Nanobody substitutions against dihydrolipoamide dehydrogenase

The target is dihydrolipoamide dehydrogenase from Bacteroidota: MKKLFSILFMTTFLFAACEGDQGPQGPPGPPGEDGFDGIDGLGYTYEQTFNFDYFADTNTYSYFINIPDEVATVNPQADAVLVYRLEVVEDNDGNDVDTWSLIPQNFFLDEGTIQYVYNHTAGDVEVLIDGNFDLSNLDSFFVENQTFRIVVLPSDTFAEDTGINVSSYNAVMNALDLKESDVKKVEAIK

The starting nanobody, numbered sequentially along its chain: QVQLQESGGGLVQAGGSLRLSCAASGTIFRIIWMGWYRQAPGKERELVAGINSGGYTNYADSVKSRFTISRDNAKNTVYLQMNSLKPEDTAVYYCAASTFRSHSTKYWGQGTQVTVSS

Structure prediction before any mutation:
Amino acid sequence: MKKLFSILFMTTFLFAACEGDQGPQGPPGPPGEDGFDGIDGLGYTYEQTFNFDYFADTNTYSYFINIPDEVATVNPQADAVLVYRLEVVEDNDGNDVDTWSLIPQNFFLDEGTIQYVYNHTAGDVEVLIDGNFDLSNLDSFFVENQTFRIVVLPSDTFAEDTGINVSSYNAVMNALDLKESDVKKVEAIK
Amino acid sequence: QVQLQESGGGLVQAGGSLRLSCAASGTIFRIIWMGWYRQAPGKERELVAGINSGGYTNYADSVKSRFTISRDNAKNTVYLQMNSLKPEDTAVYYCAASTFRSHSTKYWGQGTQVTVSS
Repeated sequence: MKKLFSILFMTTFLFAACEGDQGPQGPPGPPGEDGFDGIDGLGYTYEQTFNFDYFADTNTYSYFINIPDEVATVNPQADAVLVYRLEVVEDNDGNDVDTWSLIPQNFFLDEGTIQYVYNHTAGDVEVLIDGNFDLSNLDSFFVENQTFRIVVLPSDTFAEDTGINVSSYNAVMNALDLKESDVKKVEAIK
Repeated sequence: QVQLQESGGGLVQAGGSLRLSCAASGTIFRIIWMGWYRQAPGKERELVAGINSGGYTNYADSVKSRFTISRDNAKNTVYLQMNSLKPEDTAVYYCAASTFRSHSTKYWGQGTQVTVSS
């Protein structure tokens, strides 16, 4: 009874997405309202600010960013996960401008080279700093109050198939029909 | 699961040289550190040399200037060039590795015997 009722309930919701209301299916956004090609409501961008943890055994910094529960439909075999690092720079007029750089990102310092890299699962993203010198005293500019944005791209929006320039954060957000107000800010769990 | 295969151990006279190799396989996680430990009979296992994926190296004081660690990232292989060998270097040498998500946990090889005769 419960399994049969659950199956029938799920089928009814899928087919009843248009009944009674103007288009909206439950929690996902209405798929046909803006004409977006199947990536509305499936693409997510979230932001976290954190301090990296130093690991002396490997001479690396690392932090794990949880993927929020509301993106439970992430398909790690098919979806792309893109990670962008914030740098605030000053323009020619003296105004602060946010820049978002796609990871991996390299810095060639007097001491040597560091690199930001990442990996992910369905549930989280690890951001890691690697380098060719002793990182234990790496300048706080690189390791404290670091802001990252994670963009989950549904499989049907991969850049080479859709022409999206994934090195451009703005191009990716536009392709997902996402605005700055759609960015979910996640507090560090520590 | 990371799998580590050591080679290059053996018997050598004091003052001689050996080169150990360790190839890593069997993981989808990037290897961020590889190194060598050694254990002589009745003693605790000790770090000999390590190298991270960025190229930073560290050595035990007892082997500094005589041993050189290097890596080939394309093959996930680390090498230990051991020069000016002493009888005190006689031990089982173990390869070890750490990966993304397992920074403090090490995977271990089966070990290779190095014997330095006087």

Every structure and outcome here is predicted by computation, and none is measured.

Problem: The binder's N52, in CDR2, hydrogen bonds to the target's backbone at T58 and G131. What does N52→F do?

Solution: The candidate scores far below the starting sequence, and no reliable binding pose emerges. Phenylalanine's side chain cannot make those hydrogen bonds, and its ring is probably too bulky to sit so near the target's backbone.

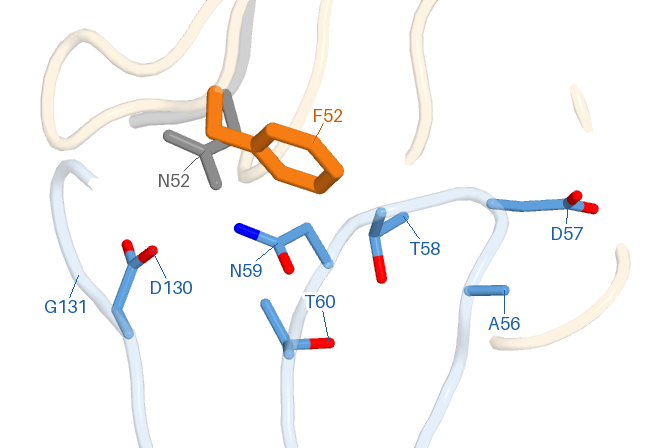
N52→F near target T58 and G131, with the old side chain gray, the new one orange and target residues blue. Throughout, dashed lines are the polar contacts of just the one model drawn; the text follows the consensus of the predictions, so the two can differ.

Problem: Also in CDR2, Y56 lies against target N59, N132, F133 and D134. How does Y56→V fare?

Solution: It scores far below the parent sequence and cannot be placed with confidence. A short, branched valine likely cannot cover the mostly loop surface that the flat tyrosine ring spans.

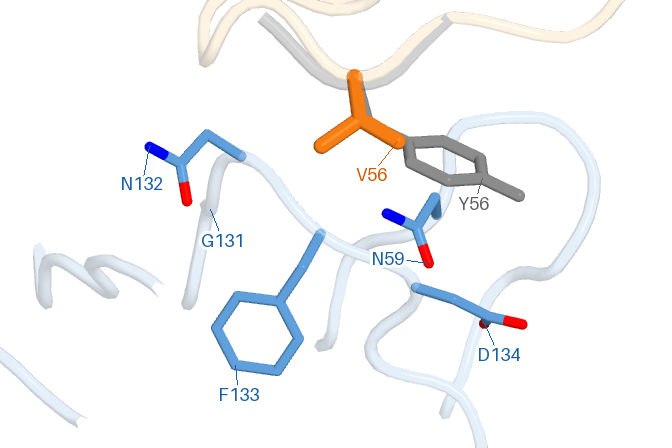
Y56→V beside target N59, N132, F133 and D134.

Problem: N52→I/F100→Y changes the binder's backbone-bonding asparagine and a CDR3 ring that rests on target strand residues V117, N119 and L128. What follows?

Solution: The pair scores far below the parent sequence, with no dependable pose. Isoleucine's lack of a polar side chain may be explanation enough, so the effect of the added hydroxyl at position 100 stays unknown.

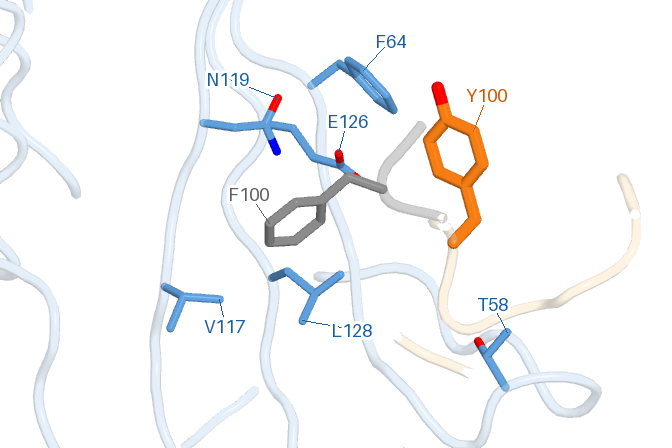
F100→Y near target V117, N119 and L128.

Problem: F29 in CDR1 has no consistent target contact, while S53 in CDR2 hydrogen bonds to target D130. What comes of F29→T/S53→H?

Solution: This candidate scores above the parent sequence and takes its place. T29 hydrogen bonds to target N119, while H53 only grazes D130. The binder's R30 gains contact with target V117, and its F100 with target Y118 and E126. The new bond and broader packing plausibly outweigh the lost serine bond, though neither substitution can be credited alone.

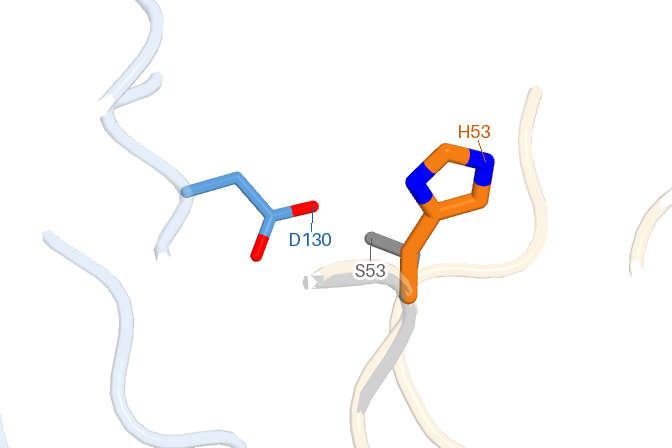
S53→H beside target D130.

Problem: The binder's I32, in CDR1, touches target T58 and L128, and its N52 bonds to the backbone of target G131. Its I28 and S104 have no regular partners. How does I28→V/I32→V/N52→D/S104→R compare?

Solution: It scores far below the parent sequence, and its placement is uncertain. Aspartate keeps asparagine's shape but cannot donate a hydrogen bond, and it brings negative charge near target D130. That is a plausible cause, but the shorter V32 or the other substitutions could contribute.

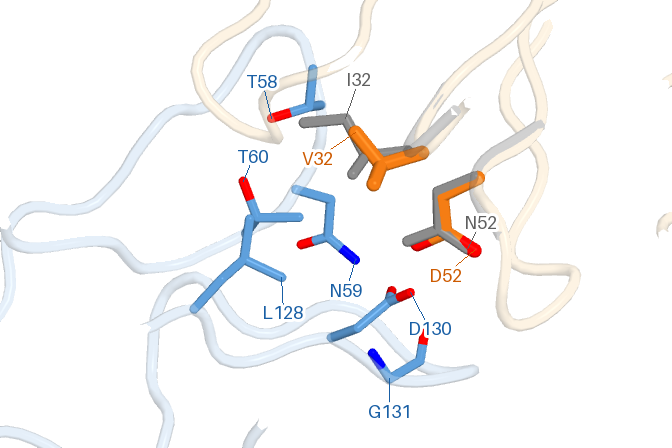
N52→D/I32→V near target T58, L128, D130 and G131.

Problem: In CDR3, F100 now lies across target V117, Y118, N119, E126 and L128. What is the effect of F100→M?

Solution: Methionine scores above phenylalanine and is carried forward. M100 meets the same target residues, and its neighbour R101 gains packing against target N119. A flexible hydrophobic chain may settle onto these strands more easily than a rigid ring.

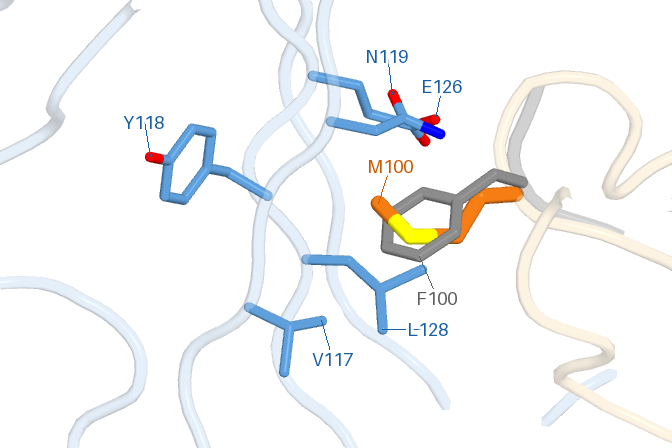
F100→M against target V117, Y118, N119, E126 and L128.

Problem: R101 in CDR3 touches target F64 and N119, hydrogen bonds to N119, forms a salt bridge with D124 and bonds through its own backbone to E126. The binder's N52 bonds to the target backbone at T58, N59 and G131. What happens with N52→H/R101→V?

Solution: The result scores far below the parent sequence, without a trustworthy pose. Valine lacks arginine's reach and charge, and histidine may not fit where asparagine does. Either loss could be responsible.

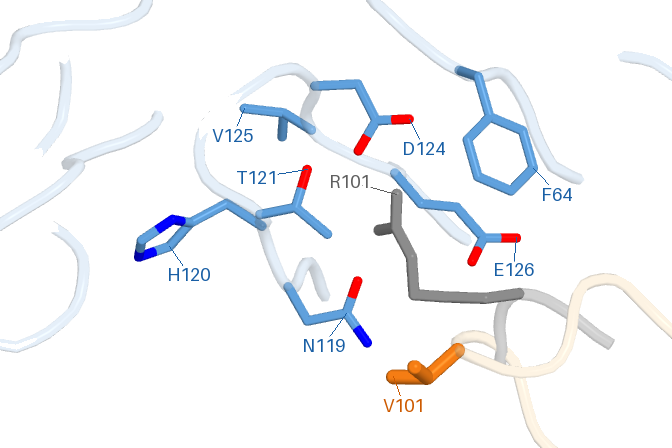
R101→V near target F64, N119, D124 and E126.

Problem: In CDR3, S98 brushes target T58 and K106 brushes target D57. Where does S98→A/K106→R land?

Solution: It scores about level with the parent sequence and is not kept. A98 still grazes T58, and R106 lightly meets D57 and T58. These conservative changes probably matter little while the contacts remain so slight.

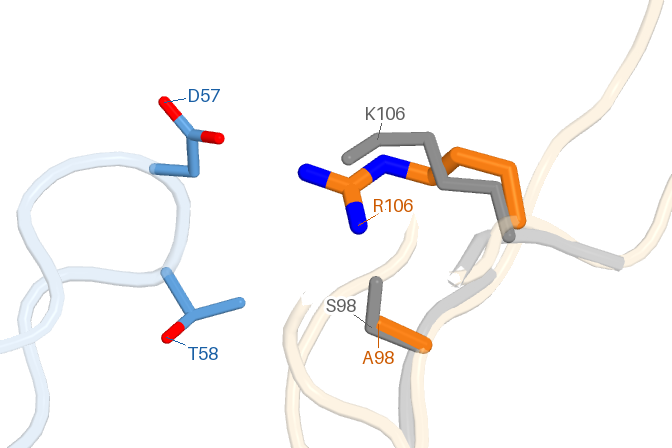
S98→A/K106→R beside target D57 and T58.

Problem: R30 in CDR1 hydrogen bonds to target Q115, rests on V117 and forms a salt bridge with D130. The binder's R101 engages target F64, N119, D124 and E126. What does R30→I/R101→Q bring?

Solution: The candidate scores below the parent sequence. I30 retains only V117, while Q101 bonds to the backbone of target N119, touches T121 and keeps the E126 bond. The binder's T29 picks up a bond to N119, but its G54 loses one to D130. Removing both salt bridges to this acidic surface is the likely cost.

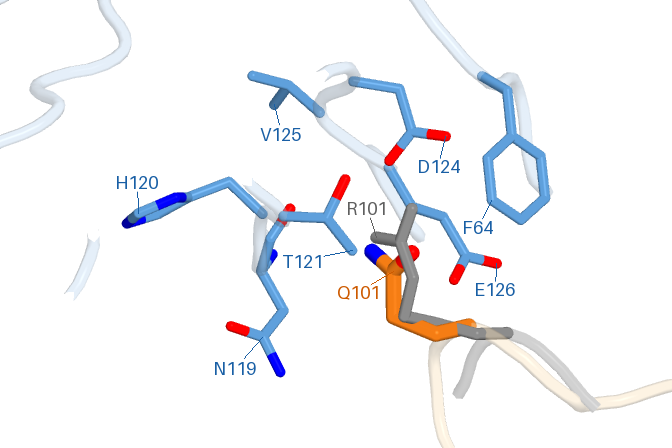
R101→Q among target N119, T121, D124 and E126.

Problem: In CDR2, N52 bonds to the target's backbone, G54 bonds through its own backbone to target D130, and Y56 covers the target loop around F133. In CDR3, R101 pairs with target D124. How does N52→D/G54→F/Y56→E/R101→M do?

Solution: Together they score far below the parent sequence, and no convincing pose is found. Adding two acids and removing an arginine probably sets up repulsion from the target's aspartates, although the lost ring at 56 and added bulk at 54 may also matter.

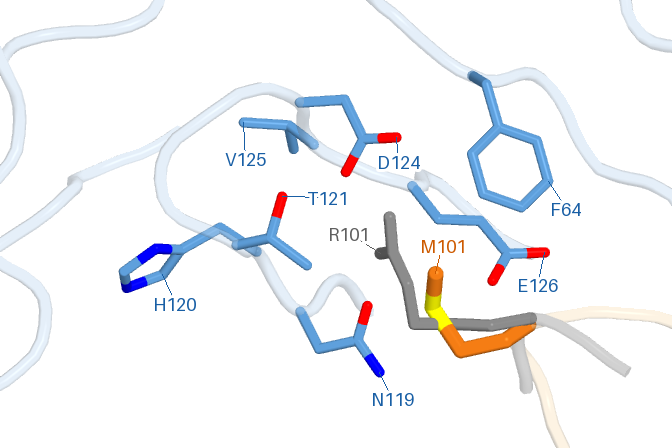
R101→M near target F64, N119, D124 and E126.

Problem: The backbones of binder G54 and R101 bond to target D130 and E126 respectively, and the arginine side chain reaches target F64, N119 and D124. What results from G54→S/R101→G?

Solution: This pair scores below the parent sequence. S54 hydrogen bonds to D130 and touches target G131 and N132, while G101 keeps only its backbone bond. The serine's contacts apparently do not make up for the missing arginine side chain.

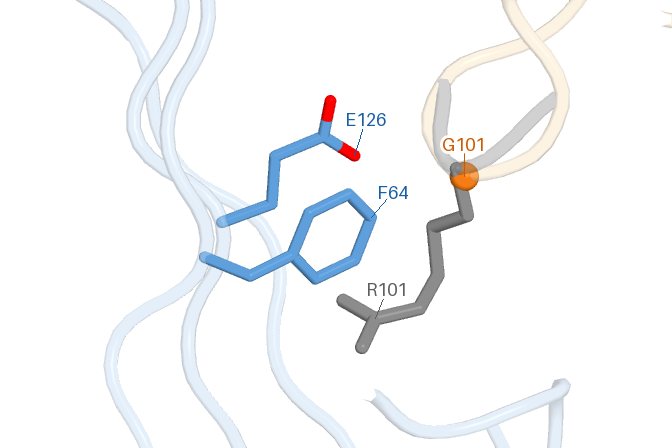
R101→G with target F64 and E126.

Problem: The binder's Y56 still rests on target N59, N132, F133 and D134. What about Y56→H?

Solution: Histidine scores below tyrosine. It touches the same residues, so the contacts alone do not explain the drop. Since valine suffers a larger one, this surface seems to favor a ring, with the larger tyrosine perhaps covering it more fully.

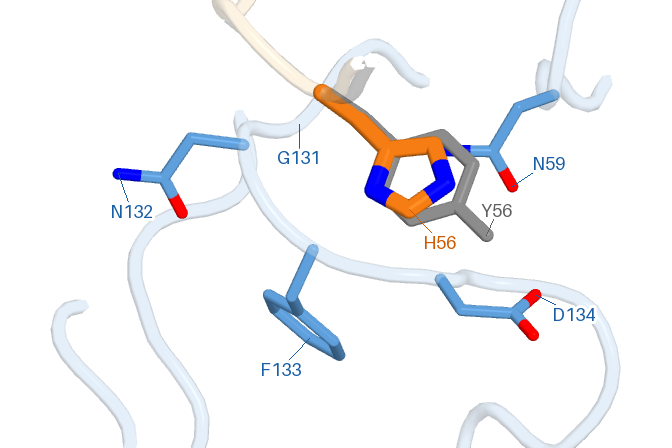
Y56→H against target N59, N132, F133 and D134.

Problem: The binder's R30 engages target Q115, V117 and D130, and its M100 spans target V117, Y118, N119, E126 and L128. How does R30→S/M100→W turn out?

Solution: It scores below the parent sequence. W100 keeps methionine's partners, but S30 has no lasting contact. Binder I32 also loses target L128, and binder G54 loses its bond to D130. Serine is probably too short to replace arginine, and tryptophan's bulk may shift the neighbouring loops.

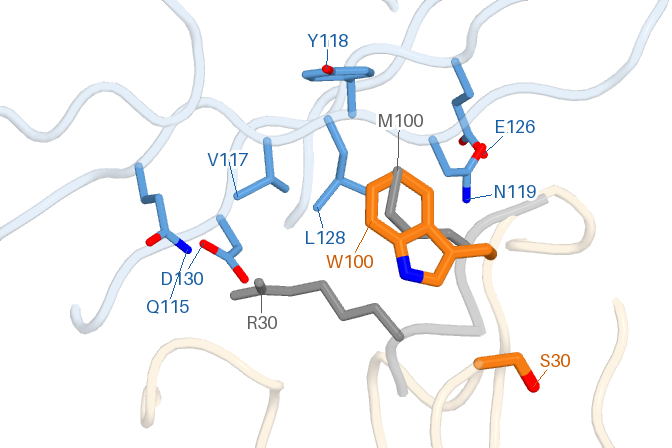
R30→S/M100→W with target Q115, V117, N119, L128 and D130.

Problem: R30→S/G55→R removes the same CDR1 arginine from beside target D130 and puts one in CDR2, where G55 skims target G131 and N132. What is the outcome?

Solution: The candidate scores far below the parent sequence. S30 again holds nothing steadily, and R55 only grazes G131. Binder H103 gains a hydrogen bond to target T60, but I32 loses target L128 and M100 loses target V117 and Y118. Positive charge seems useful only where it reaches a partner, and replacing glycine may also strain CDR2.

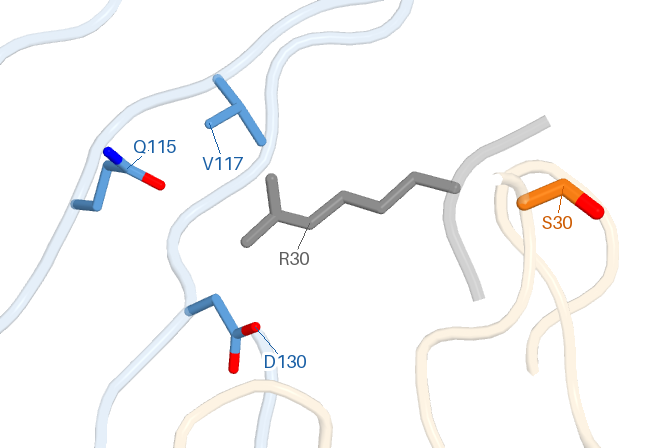
R30→S near target Q115, V117 and D130.

Problem: I28 in CDR1 and S102 in CDR3 lack stable contacts, while binder S98 and K106 lightly touch target T58 and D57 respectively. What does I28→T/S98→A/S102→D/K106→R do?

Solution: It scores above the parent sequence, and all four substitutions are kept. R106 forms a salt bridge with D57, A98 still grazes T58, and T28 and D102 have no steady partners. The bridge may help, but S98→A/K106→R alone makes little difference, so T28 or D102 probably contributes in a way the contacts do not show.

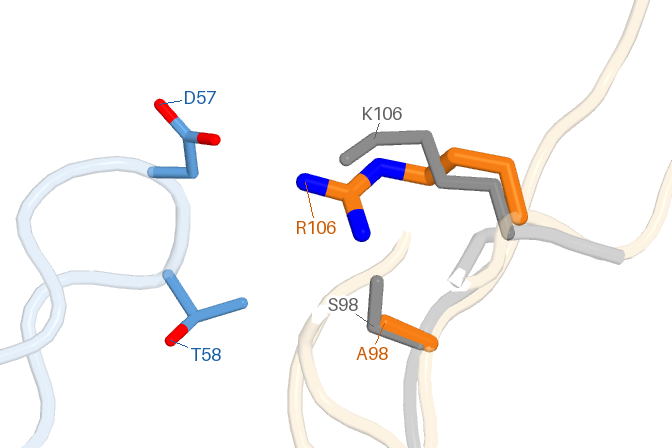
S98→A/K106→R next to target D57 and T58.

The best design overall carries I28→T/F29→T/S53→H/S98→A/F100→M/S102→D/K106→R and scores far above the start, with moderate confidence in its predicted interface. Its sequence is: QVQLQESGGGLVQAGGSLRLSCAASGTTTRIIWMGWYRQAPGKERELVAGINHGGYTNYADSVKSRFTISRDNAKNTVYLQMNSLKPEDTAVYYCAAATMRDHSTRYWGQGTQVTVSS

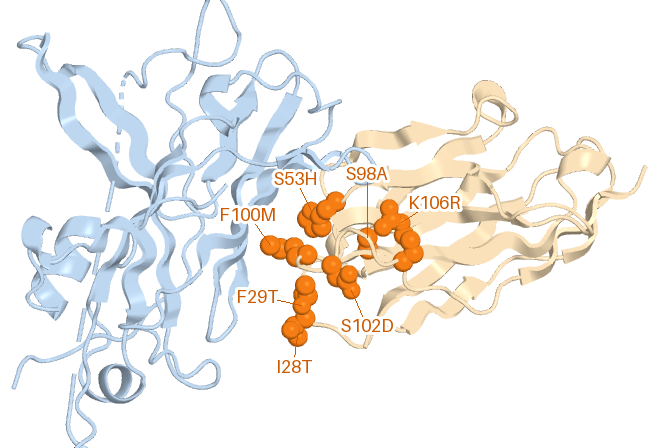
The whole final complex, with the target pale blue, the binder pale orange and side chains that differ from the start as orange spheres.

Against this target, the predictions favor arginines at binder positions 30, 101 and 106, paired with target D130, D124 and D57, although none of these positions is varied alone. In CDR2 they favor a small hydrogen-bonding asparagine at 52 and a broad tyrosine ring at 56, with the glycines between them retained. At 100 they prefer flexible, hydrophobic methionine over the target strands bearing V117 and L128. Binder I32 and W33 add packing against target T58, and binder H103 meets target F55 and E126.

The predictions disfavor a bulky ring at 52 and smaller side chains at 56. More broadly, every candidate that replaces the binder's N52, R30 or R101 scores below its parent sequence, so these polar contacts appear worth preserving.